Changing a minibinder against a bacterial thioredoxin

The surface covered by this binder consists of two helical stretches and their adjoining loops on the thiol reductase thioredoxin of Salipaludibacillus. It combines nonpolar side chains (a methionine, two valines and a phenylalanine) with serines, a threonine, a glutamine and several glutamates.

The target sequence is: MKKIDSREQLLNKLNTEPQIWVYFYAPMCGTCEIARSFIKMVEQVRENEFVHEVDLNFLKNEAFQWEVQSVPCLIYFERGEPQKKLYAFESVSTVFEFTSDQNSAKKGD

The starting design, a helical minibinder of 64 residues, is: NRLRRIARLARENPDFFERNGLGSHVREFLAFVDAGETDPQKRRDMTLIALYLEKRFRALKAAQ

Predicted complex (target, then binder):
């Protein structure tokens, strides 16, 4: 996963990338580490590092605006707007299937 | 056949996977193979884990 280190970095990517996958975590979150592991496996299997990760604490107002209810959370954005969200990271196949339709597009450019 | 091929790879290279932090995934996958499990959901998950292990093996070997 590609790390986003600030609110401004995320907002810039949302403004410049027509499609983006963003994984939201918090420090000291055990379920977030499980979710991170599943996402990294999916990236390896797809041979594409396409997910950006960010600490939700950088994004208090945006978390409210996007209705992010908890971490871990993976969101697919189109043109800066959230399109679908995953909260239940039940298995690696859950993440693989959640990311399938959009990964058949030009994500690996 | 793919699962058998990757299981053979994992059994032939146990120290390599362990040294590279993949030991827990190898143990989970081989336990699935040895159990003869037929649950479709478990099979989907283990297929993805097997593909992951093979791709990690190839990438790590290429870096040596």
């Amino acid at each position: 996963m590609k790390k986003i280190d600030s609110r401004e970095q995320l907002l810039n990517k949302l403004n410049t990338e027509p499609q983006i996958w963003v994984y939201f975590y918090a420090p000291m979150c055990g379920t977030c580490e499980i979710a991170r592991s599943f996402i990294k496996m999916v990236e390896q299997v797809r041979e594409n590092e396409f997910v950006h990760e960010v600490d939700l604490n950088f994004l208090k107002n945006e978390a409210f605006q996007w209705e992010v209810q908890s971490v871990p959370c993976l969101i697919y954005f189109e043109r800066g707007e959230p399109q679908k969200k995953l909260y239940a990271f039940e298995s690696v196949s859950t993440v693989f299937e959640f990311t399938s339709d959009q990964n058949s597009a030009k994500k690996g450019d | 056949n793919r699962l058998r091929r990757i299981a053979r790879l994992a059994r032939e290279n146990p120290d390599f996977f362990e040294r590279n932090g993949l030991g827990s995934h190898v143990r989970e996958f081989l336990a699935f193979v040895d159990a003869g499990e037929t649950d479709p959901q478990k099979r989907r998950d283990m297929t993805l884990i097997a593909l992951y292990l093979e791709k990690r093996f190839r990438a790590l070997k290429a870096a040596q």

All structures and binding outcomes here are computed predictions, with no experiment behind them.

The binder meets the target mainly through its fourth helix, from Gln41 to Arg56, with His25 reaching over from the third. Each mutant is made from the best design so far, called the parent, and compared with it. Residues belong to the binder unless identified as the target's.

The first mutant has valine in place of Gln41, threonine in place of Asp45 and valine in place of Arg56. In predicted binding, it is far inferior to the parent. Gln41 and Asp45 normally hydrogen-bond to target Ser93, and Arg56 rests against target Gln44. The mutant cannot be placed reliably, perhaps because those polar contacts are disrupted.

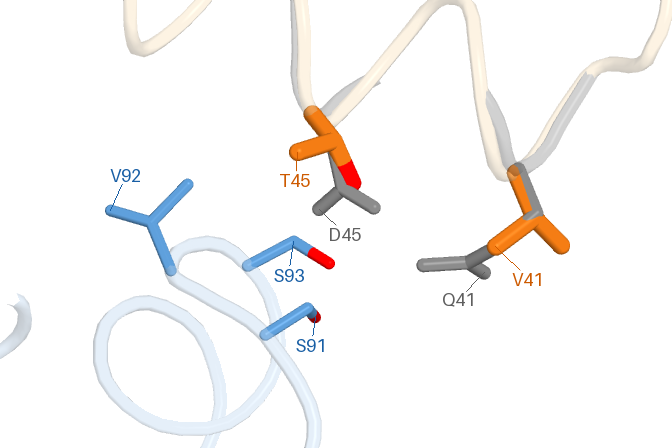
Thr45 and Val41 overlaid on the parent's pose near target Ser91, Val92 and Ser93, with old side chains gray, new ones orange and target residues blue. Each close-up shows one of several predicted models, with close polar atoms joined by dashes; the text counts only contacts that most of the models share.

With phenylalanine in place of His25, the better predicted binder of the two is the parent, by a wide margin. Histidine lies against target Met41, whereas the mutant has no dependable binding position. Phenylalanine often suits methionine, but its larger ring may fit poorly here.

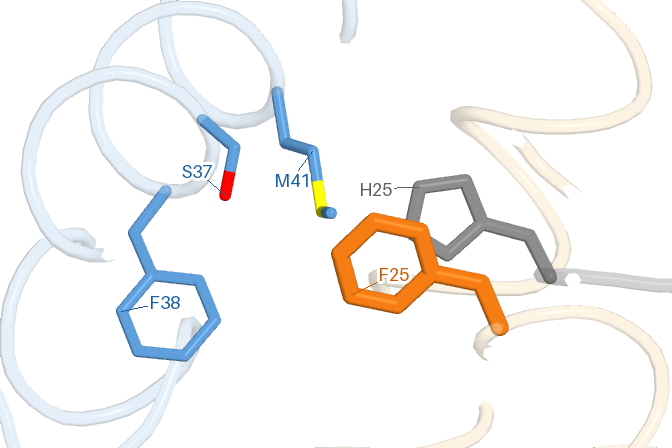
Phenylalanine in place of His25, near target Ser37, Phe38 and Met41.

The next mutant has histidine in place of Asn20, asparagine in place of His25 and phenylalanine in place of Val33. The computed consequence for complex formation is a gain, and this becomes the parent. Positions 20 and 33 make no lasting target contact before or after, and Asn25 only grazes target Met41. The contacts do not explain the gain, and no single change can take the credit.

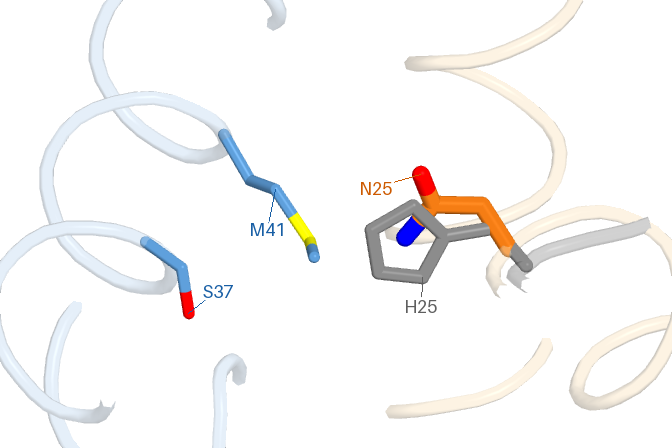
Asparagine in place of His25, near target Ser37 and Met41.

With lysines in place of Arg8 and Gln41, and leucine in place of Met46, one would expect weaker binding than the parent's. In this parent Gln41 hydrogen-bonds to target Ser91 and Ser93, while the lysine merely brushes them and target Thr94. The lost bonds are a plausible cause, although the other changes, both outside the interface, could act indirectly.

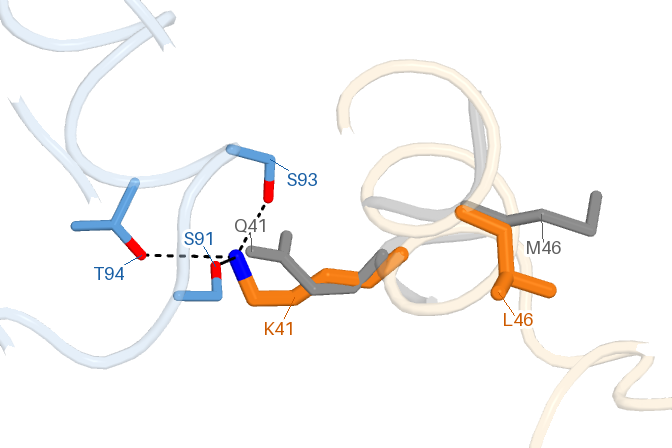
Lysine in place of Gln41 and leucine in place of Met46, with target Ser91, Ser93 and Thr94.

For leucine in place of Arg44, the predicted affinity improves, and the change is kept. Arginine's salt bridge to target Glu97 gives way to leucine packing against target Ser93 and Glu97, and binder Gln41 gains a hydrogen bond to that glutamate. Compact packing and the new bond may be worth more than a flexible ion pair competing with water.

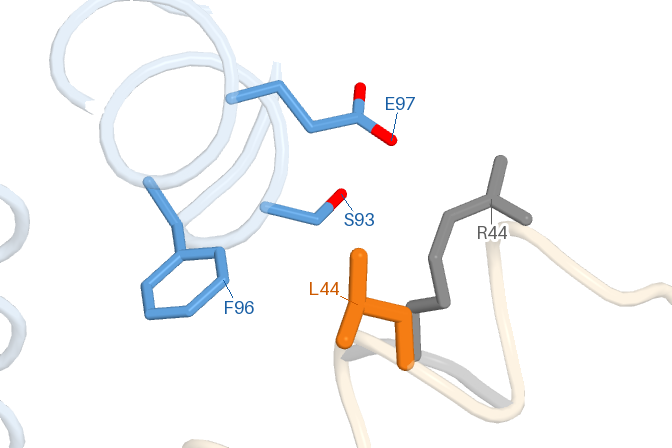
Leucine in place of Arg44, near target Ser93, Phe96 and Glu97.

Another mutant has phenylalanine in place of Leu44, leucine in place of Tyr52, methionine in place of Lys55 and lysine in place of Arg56. As modelled, it looks like a much worse binder than the parent. No reliable complex emerges. Likely costs include the tyrosine ring, which covers target Met41 and Gln44, and the charge of Lys55, which pairs with target Glu47.

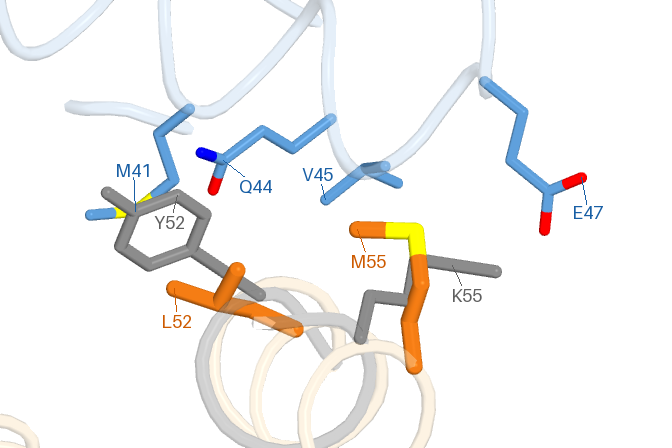
Methionine in place of Lys55 and leucine in place of Tyr52, near target Met41, Gln44, Val45 and Glu47.

Valine in place of Tyr52 is predicted to make the binder inferior to the parent. Valine still touches target Met41 and Gln44, but binder Lys55 loses its packing against target Glu47. The broad ring probably covers this surface better and may help position the lysine.

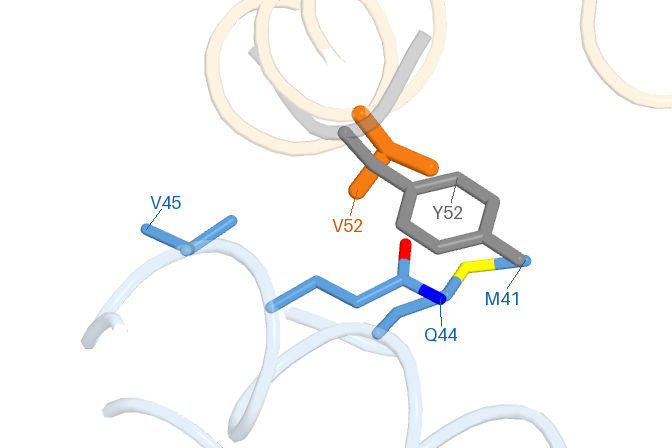
Valine in place of Tyr52, near target Met41, Gln44 and Val45.

Next come alanine in place of Pro14, arginines in place of Gln41 and Leu44, and isoleucine in place of Leu60. Of the two designs, the parent is the better predicted binder. Both arginines form salt bridges with target Glu97, replacing the glutamine's hydrogen bonds and the leucine's packing, while positions 14 and 60 stay outside the interface. Matching the glutamate's charge does not appear to repay these losses.

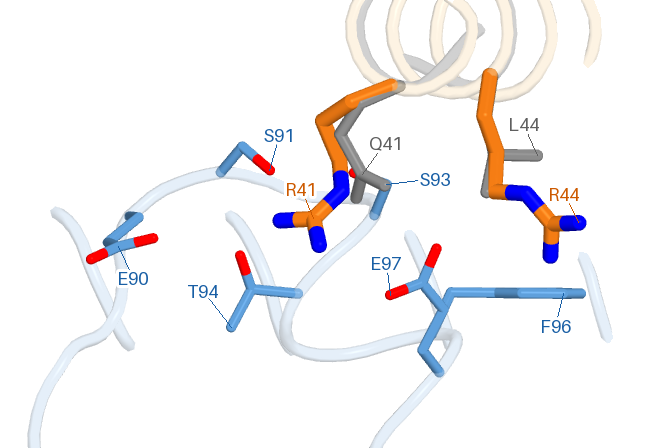
Arginines in place of Gln41 and Leu44, near target Ser91, Ser93, Thr94 and Glu97.

Serine in place of Asn25, glutamate in place of Asp45, and leucines in place of Tyr52 and Arg56 bring a large computed loss in complex formation. The mutant has no trustworthy placement. Asn25 has little contact to lose, so likelier causes are disturbance of the Asp45 bonds to target Ser91 and Ser93 and of the packing around target Gln44.

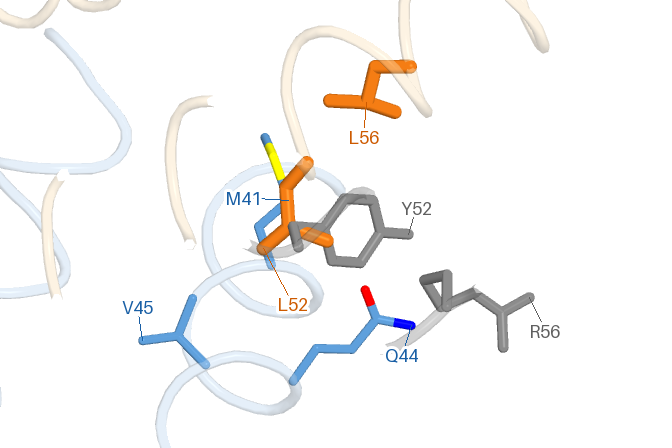
Leucines in place of Tyr52 and Arg56, near target Met41, Gln44 and Val45.

With tyrosine in place of Asn25, the mutant is expected to bind more weakly than the parent. Tyrosine settles against target Met41, which asparagine scarcely reaches, so added contact is not necessarily a benefit. Together with the phenylalanine result, this suggests that large aromatic rings suit position 25 poorly.

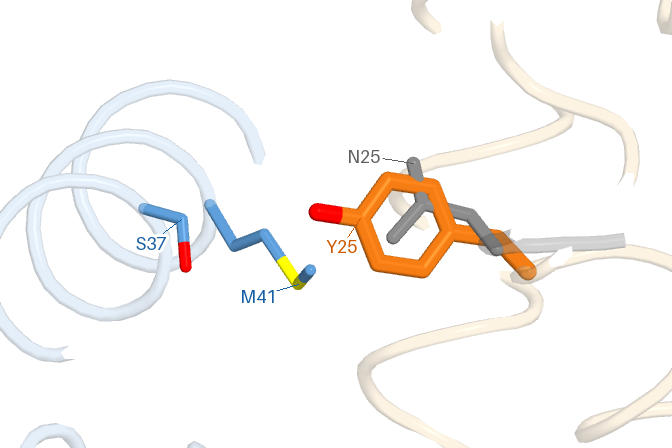
Tyrosine in place of Asn25, near target Ser37 and Met41.

For glutamates in place of Gln41 and Asp45, alanine in place of Lys55 and lysine in place of Ala62, predicted affinity declines sharply. Glu41 only skims target Ser93. Glu45 still bonds to that serine but loses target Ser91 and Val92, suggesting that it is too long for the site. Ala55 retains target Gln44 but gives up target Val45 and the salt bridge to target Glu47. Position 62 remains outside the interface.

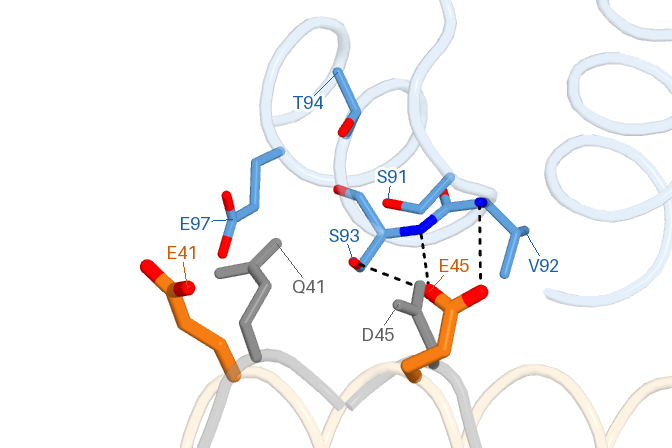
Glutamates in place of Asp45 and Gln41, near target Ser91, Val92, Ser93 and Glu97.

The mutant with asparagines in place of Gln41 and Lys55, and leucine in place of Tyr52, looks like a far worse binder than the parent in the prediction. Its position on the target is uncertain. All three side chains are shortened, and may no longer reach partners such as target Glu97, Glu47 and Met41.

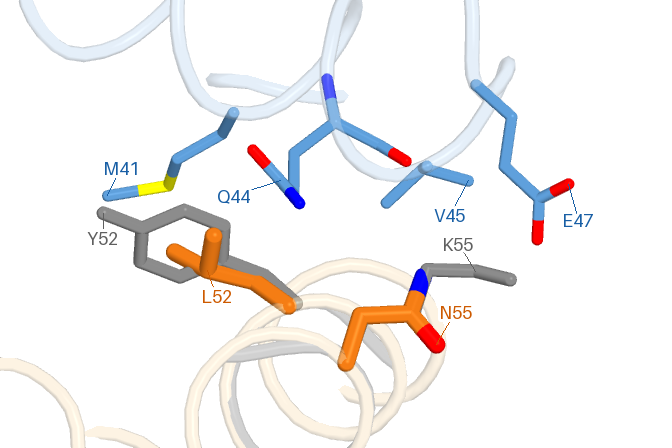
Asn55 and Leu52 overlaid on the parent's pose, near target Met41, Gln44, Val45 and Glu47.

Asparagines in place of Gln41 and Lys55, now with glutamate in place of Arg56, make predicted binding far inferior to the parent's. Even with Tyr52 retained, no convincing complex forms. Lys55 and Arg56 both lie against target Gln44 in the parent, and turning this positive pair into a negative patch may repel nearby target Glu47.

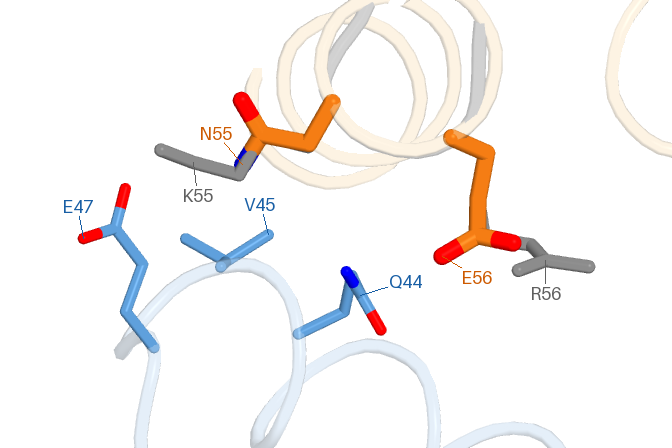
Asn55 and Glu56 overlaid on the parent's pose, near target Gln44, Val45 and Glu47.

Another mutant has serine in place of Asn1, methionine in place of Leu9, lysine in place of Gln41 and isoleucine in place of Thr47. Of the two designs, the better predicted binder is the mutant, which becomes the parent. Where glutamine bonds to target Ser93 and Glu97, Lys41 bonds to target Ser91, Ser93 and Thr94, whose oxygens suit its amino group. The other changed positions make no persistent contact. Lys41 also appeared in an earlier mutant that fared worse, so any benefit seems to depend on its surroundings and cannot be separated from the accompanying changes.

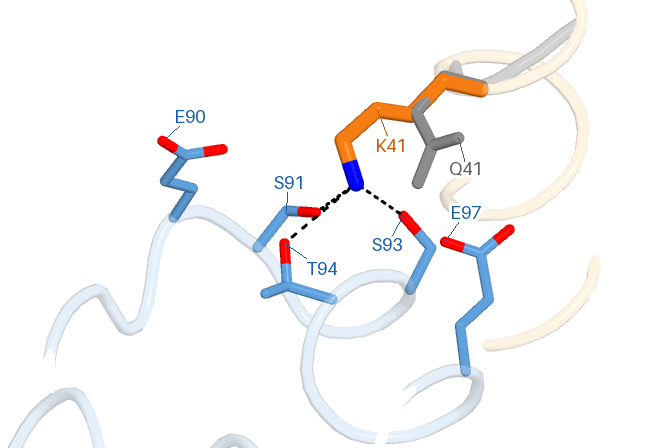
Lysine in place of Gln41, near target Glu90, Ser91, Ser93, Thr94 and Glu97.

Now take glycine in place of Asp45, methionine in place of Leu48, glutamate in place of Leu51 and histidine in place of Lys55. The computed consequence is a large loss in complex formation, with no reliable arrangement of the partners. In the parent, Leu48 sits against target Val92, Ser93 and Phe96, and Leu51 against target Val45. Putting a charge on this largely nonpolar patch is probably costly, as is deleting the Asp45 side chain.

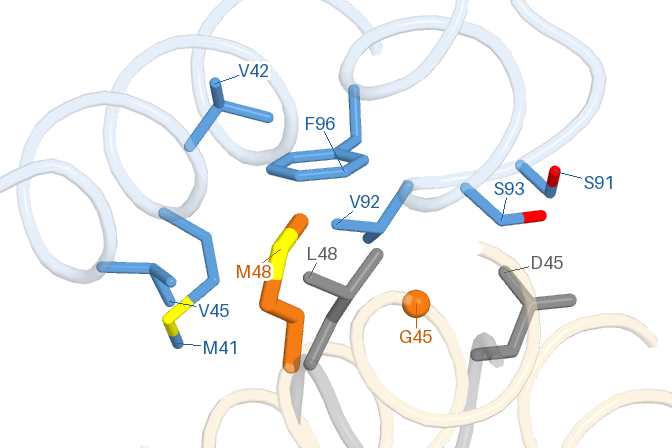
Methionine in place of Leu48 and glycine in place of Asp45, near target Ser91, Val92, Ser93 and Phe96.

With glutamine in place of Lys41, asparagine in place of Asp45, tyrosine in place of Leu48 and phenylalanine in place of Tyr52, one would expect much weaker binding than the parent's. The new contacts cannot be read with confidence. Tyrosine may crowd the leucine's site beside target Phe96, and asparagine may accept the target serines' hydrogen bonds less well than aspartate.

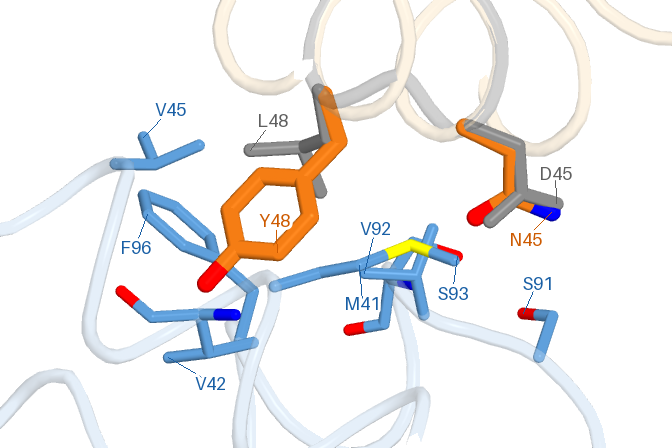
Tyr48 and Asn45 overlaid on the parent's pose, near target Ser91, Val92, Ser93 and Phe96.

For alanine in place of Leu44, asparagine in place of Asp45, aspartate in place of Tyr52 and valine in place of Lys55, modelled affinity falls steeply. The original side chains span the site from target Glu97 to target Glu47, and the mutant finds no definite position on it. The loss cannot be assigned to any one change.

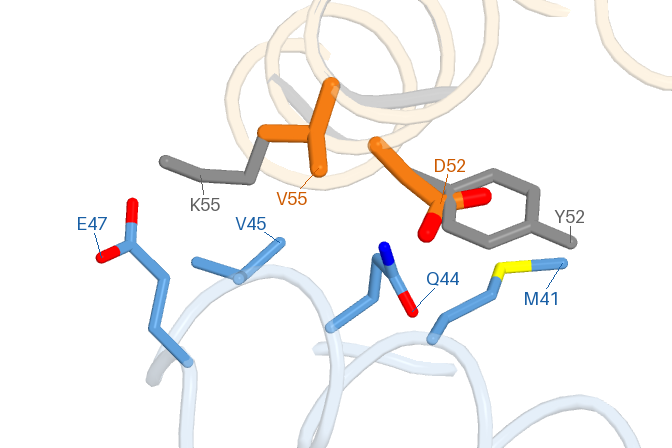
Val55 and Asp52 overlaid on the parent's pose, near target Met41, Gln44, Val45 and Glu47.

The mutant with lysine in place of Asp45 looks, as computed, like a far worse binder than the parent. Aspartate touches target Val92 and bonds to target Ser91 and to both the side chain and backbone of target Ser93. With lysine, the binder sits differently and this residue meets target Val45 instead. Lysine's charged amino group cannot accept hydrogen bonds, which suggests that an acceptor here helps set the binder's orientation.

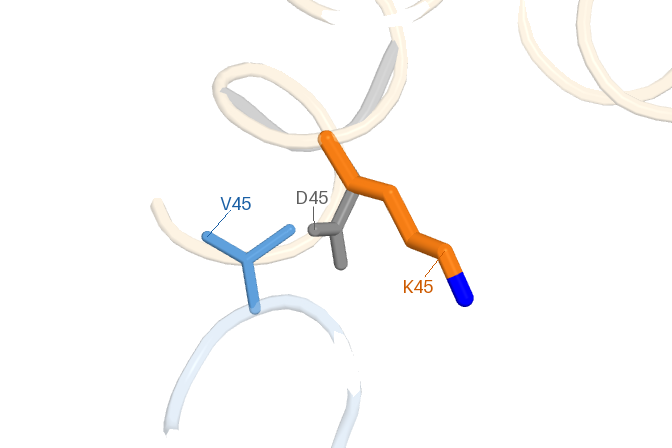
Lysine in place of Asp45 near target Val45, with the parent overlaid on the mutant's pose.

Proline in place of Leu48 is predicted to make the binder far inferior to the parent. Leucine nestles against target Val92, Ser93 and Phe96, whereas the mutant has no secure placement. Proline lacks the backbone hydrogen that a helix needs, so the result may reflect a distorted helix as much as lost packing.

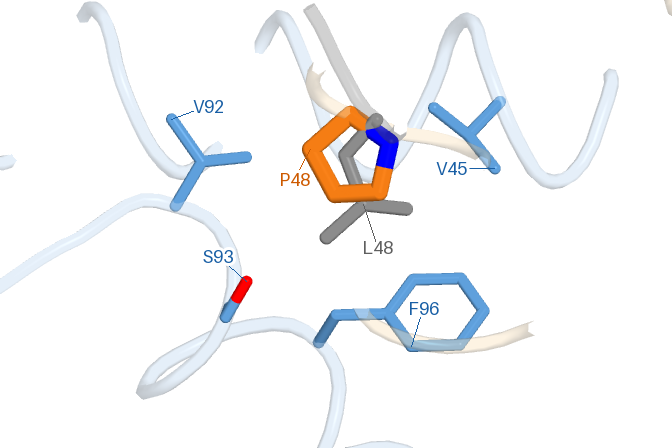
Proline in place of Leu48, near target Val45, Val92, Ser93 and Phe96.

The best design overall carries Ser1, Met9, His20, Asn25, Phe33, Lys41, Leu44 and Ile47. It is predicted to bind far better than the starting design, through a confidently modelled interface.

Its sequence is: SRLRRIARMARENPDFFERHGLGSNVREFLAFFDAGETDPKKRLDMILIALYLEKRFRALKAAQ

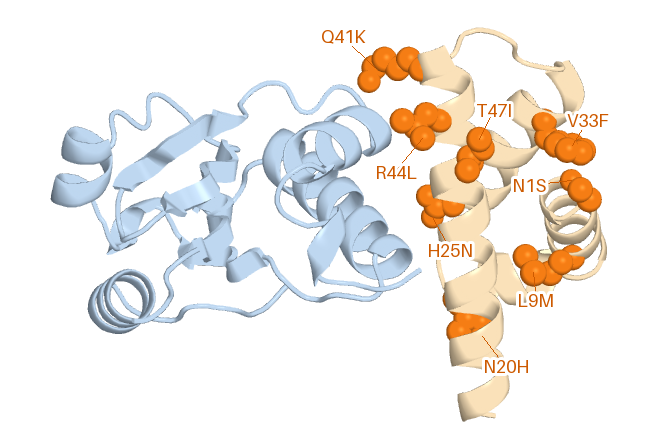
The whole final complex, with the target pale blue, the binder pale orange and side chains that differ from the start as orange spheres.

The predictions favor a single binder helix with a nonpolar center and polar contacts at both ends. At one end, they favor a short acceptor, Asp45, for target Ser91 and Ser93. Beside it sit a hydrogen-bond donor at position 41, lysine in the best design, and Leu44, the only change shown to help on its own. In the center, Leu48 covers target Val92 and Phe96 and Leu51 covers target Val45, although the evidence that these must be leucines is limited. At the other end, Tyr52 lays a broad ring over target Met41 and Gln44, Lys55 offers a long positive side chain to target Glu47, and Arg56 rests on target Gln44.

Single changes argue against large aromatics at position 25, a positive charge at 45, proline at 48 and a small branched side chain at 52. Every mutant that replaces Asp45 or Lys55 is predicted to bind far worse, so both are best retained, though Lys55 is only ever changed along with other residues.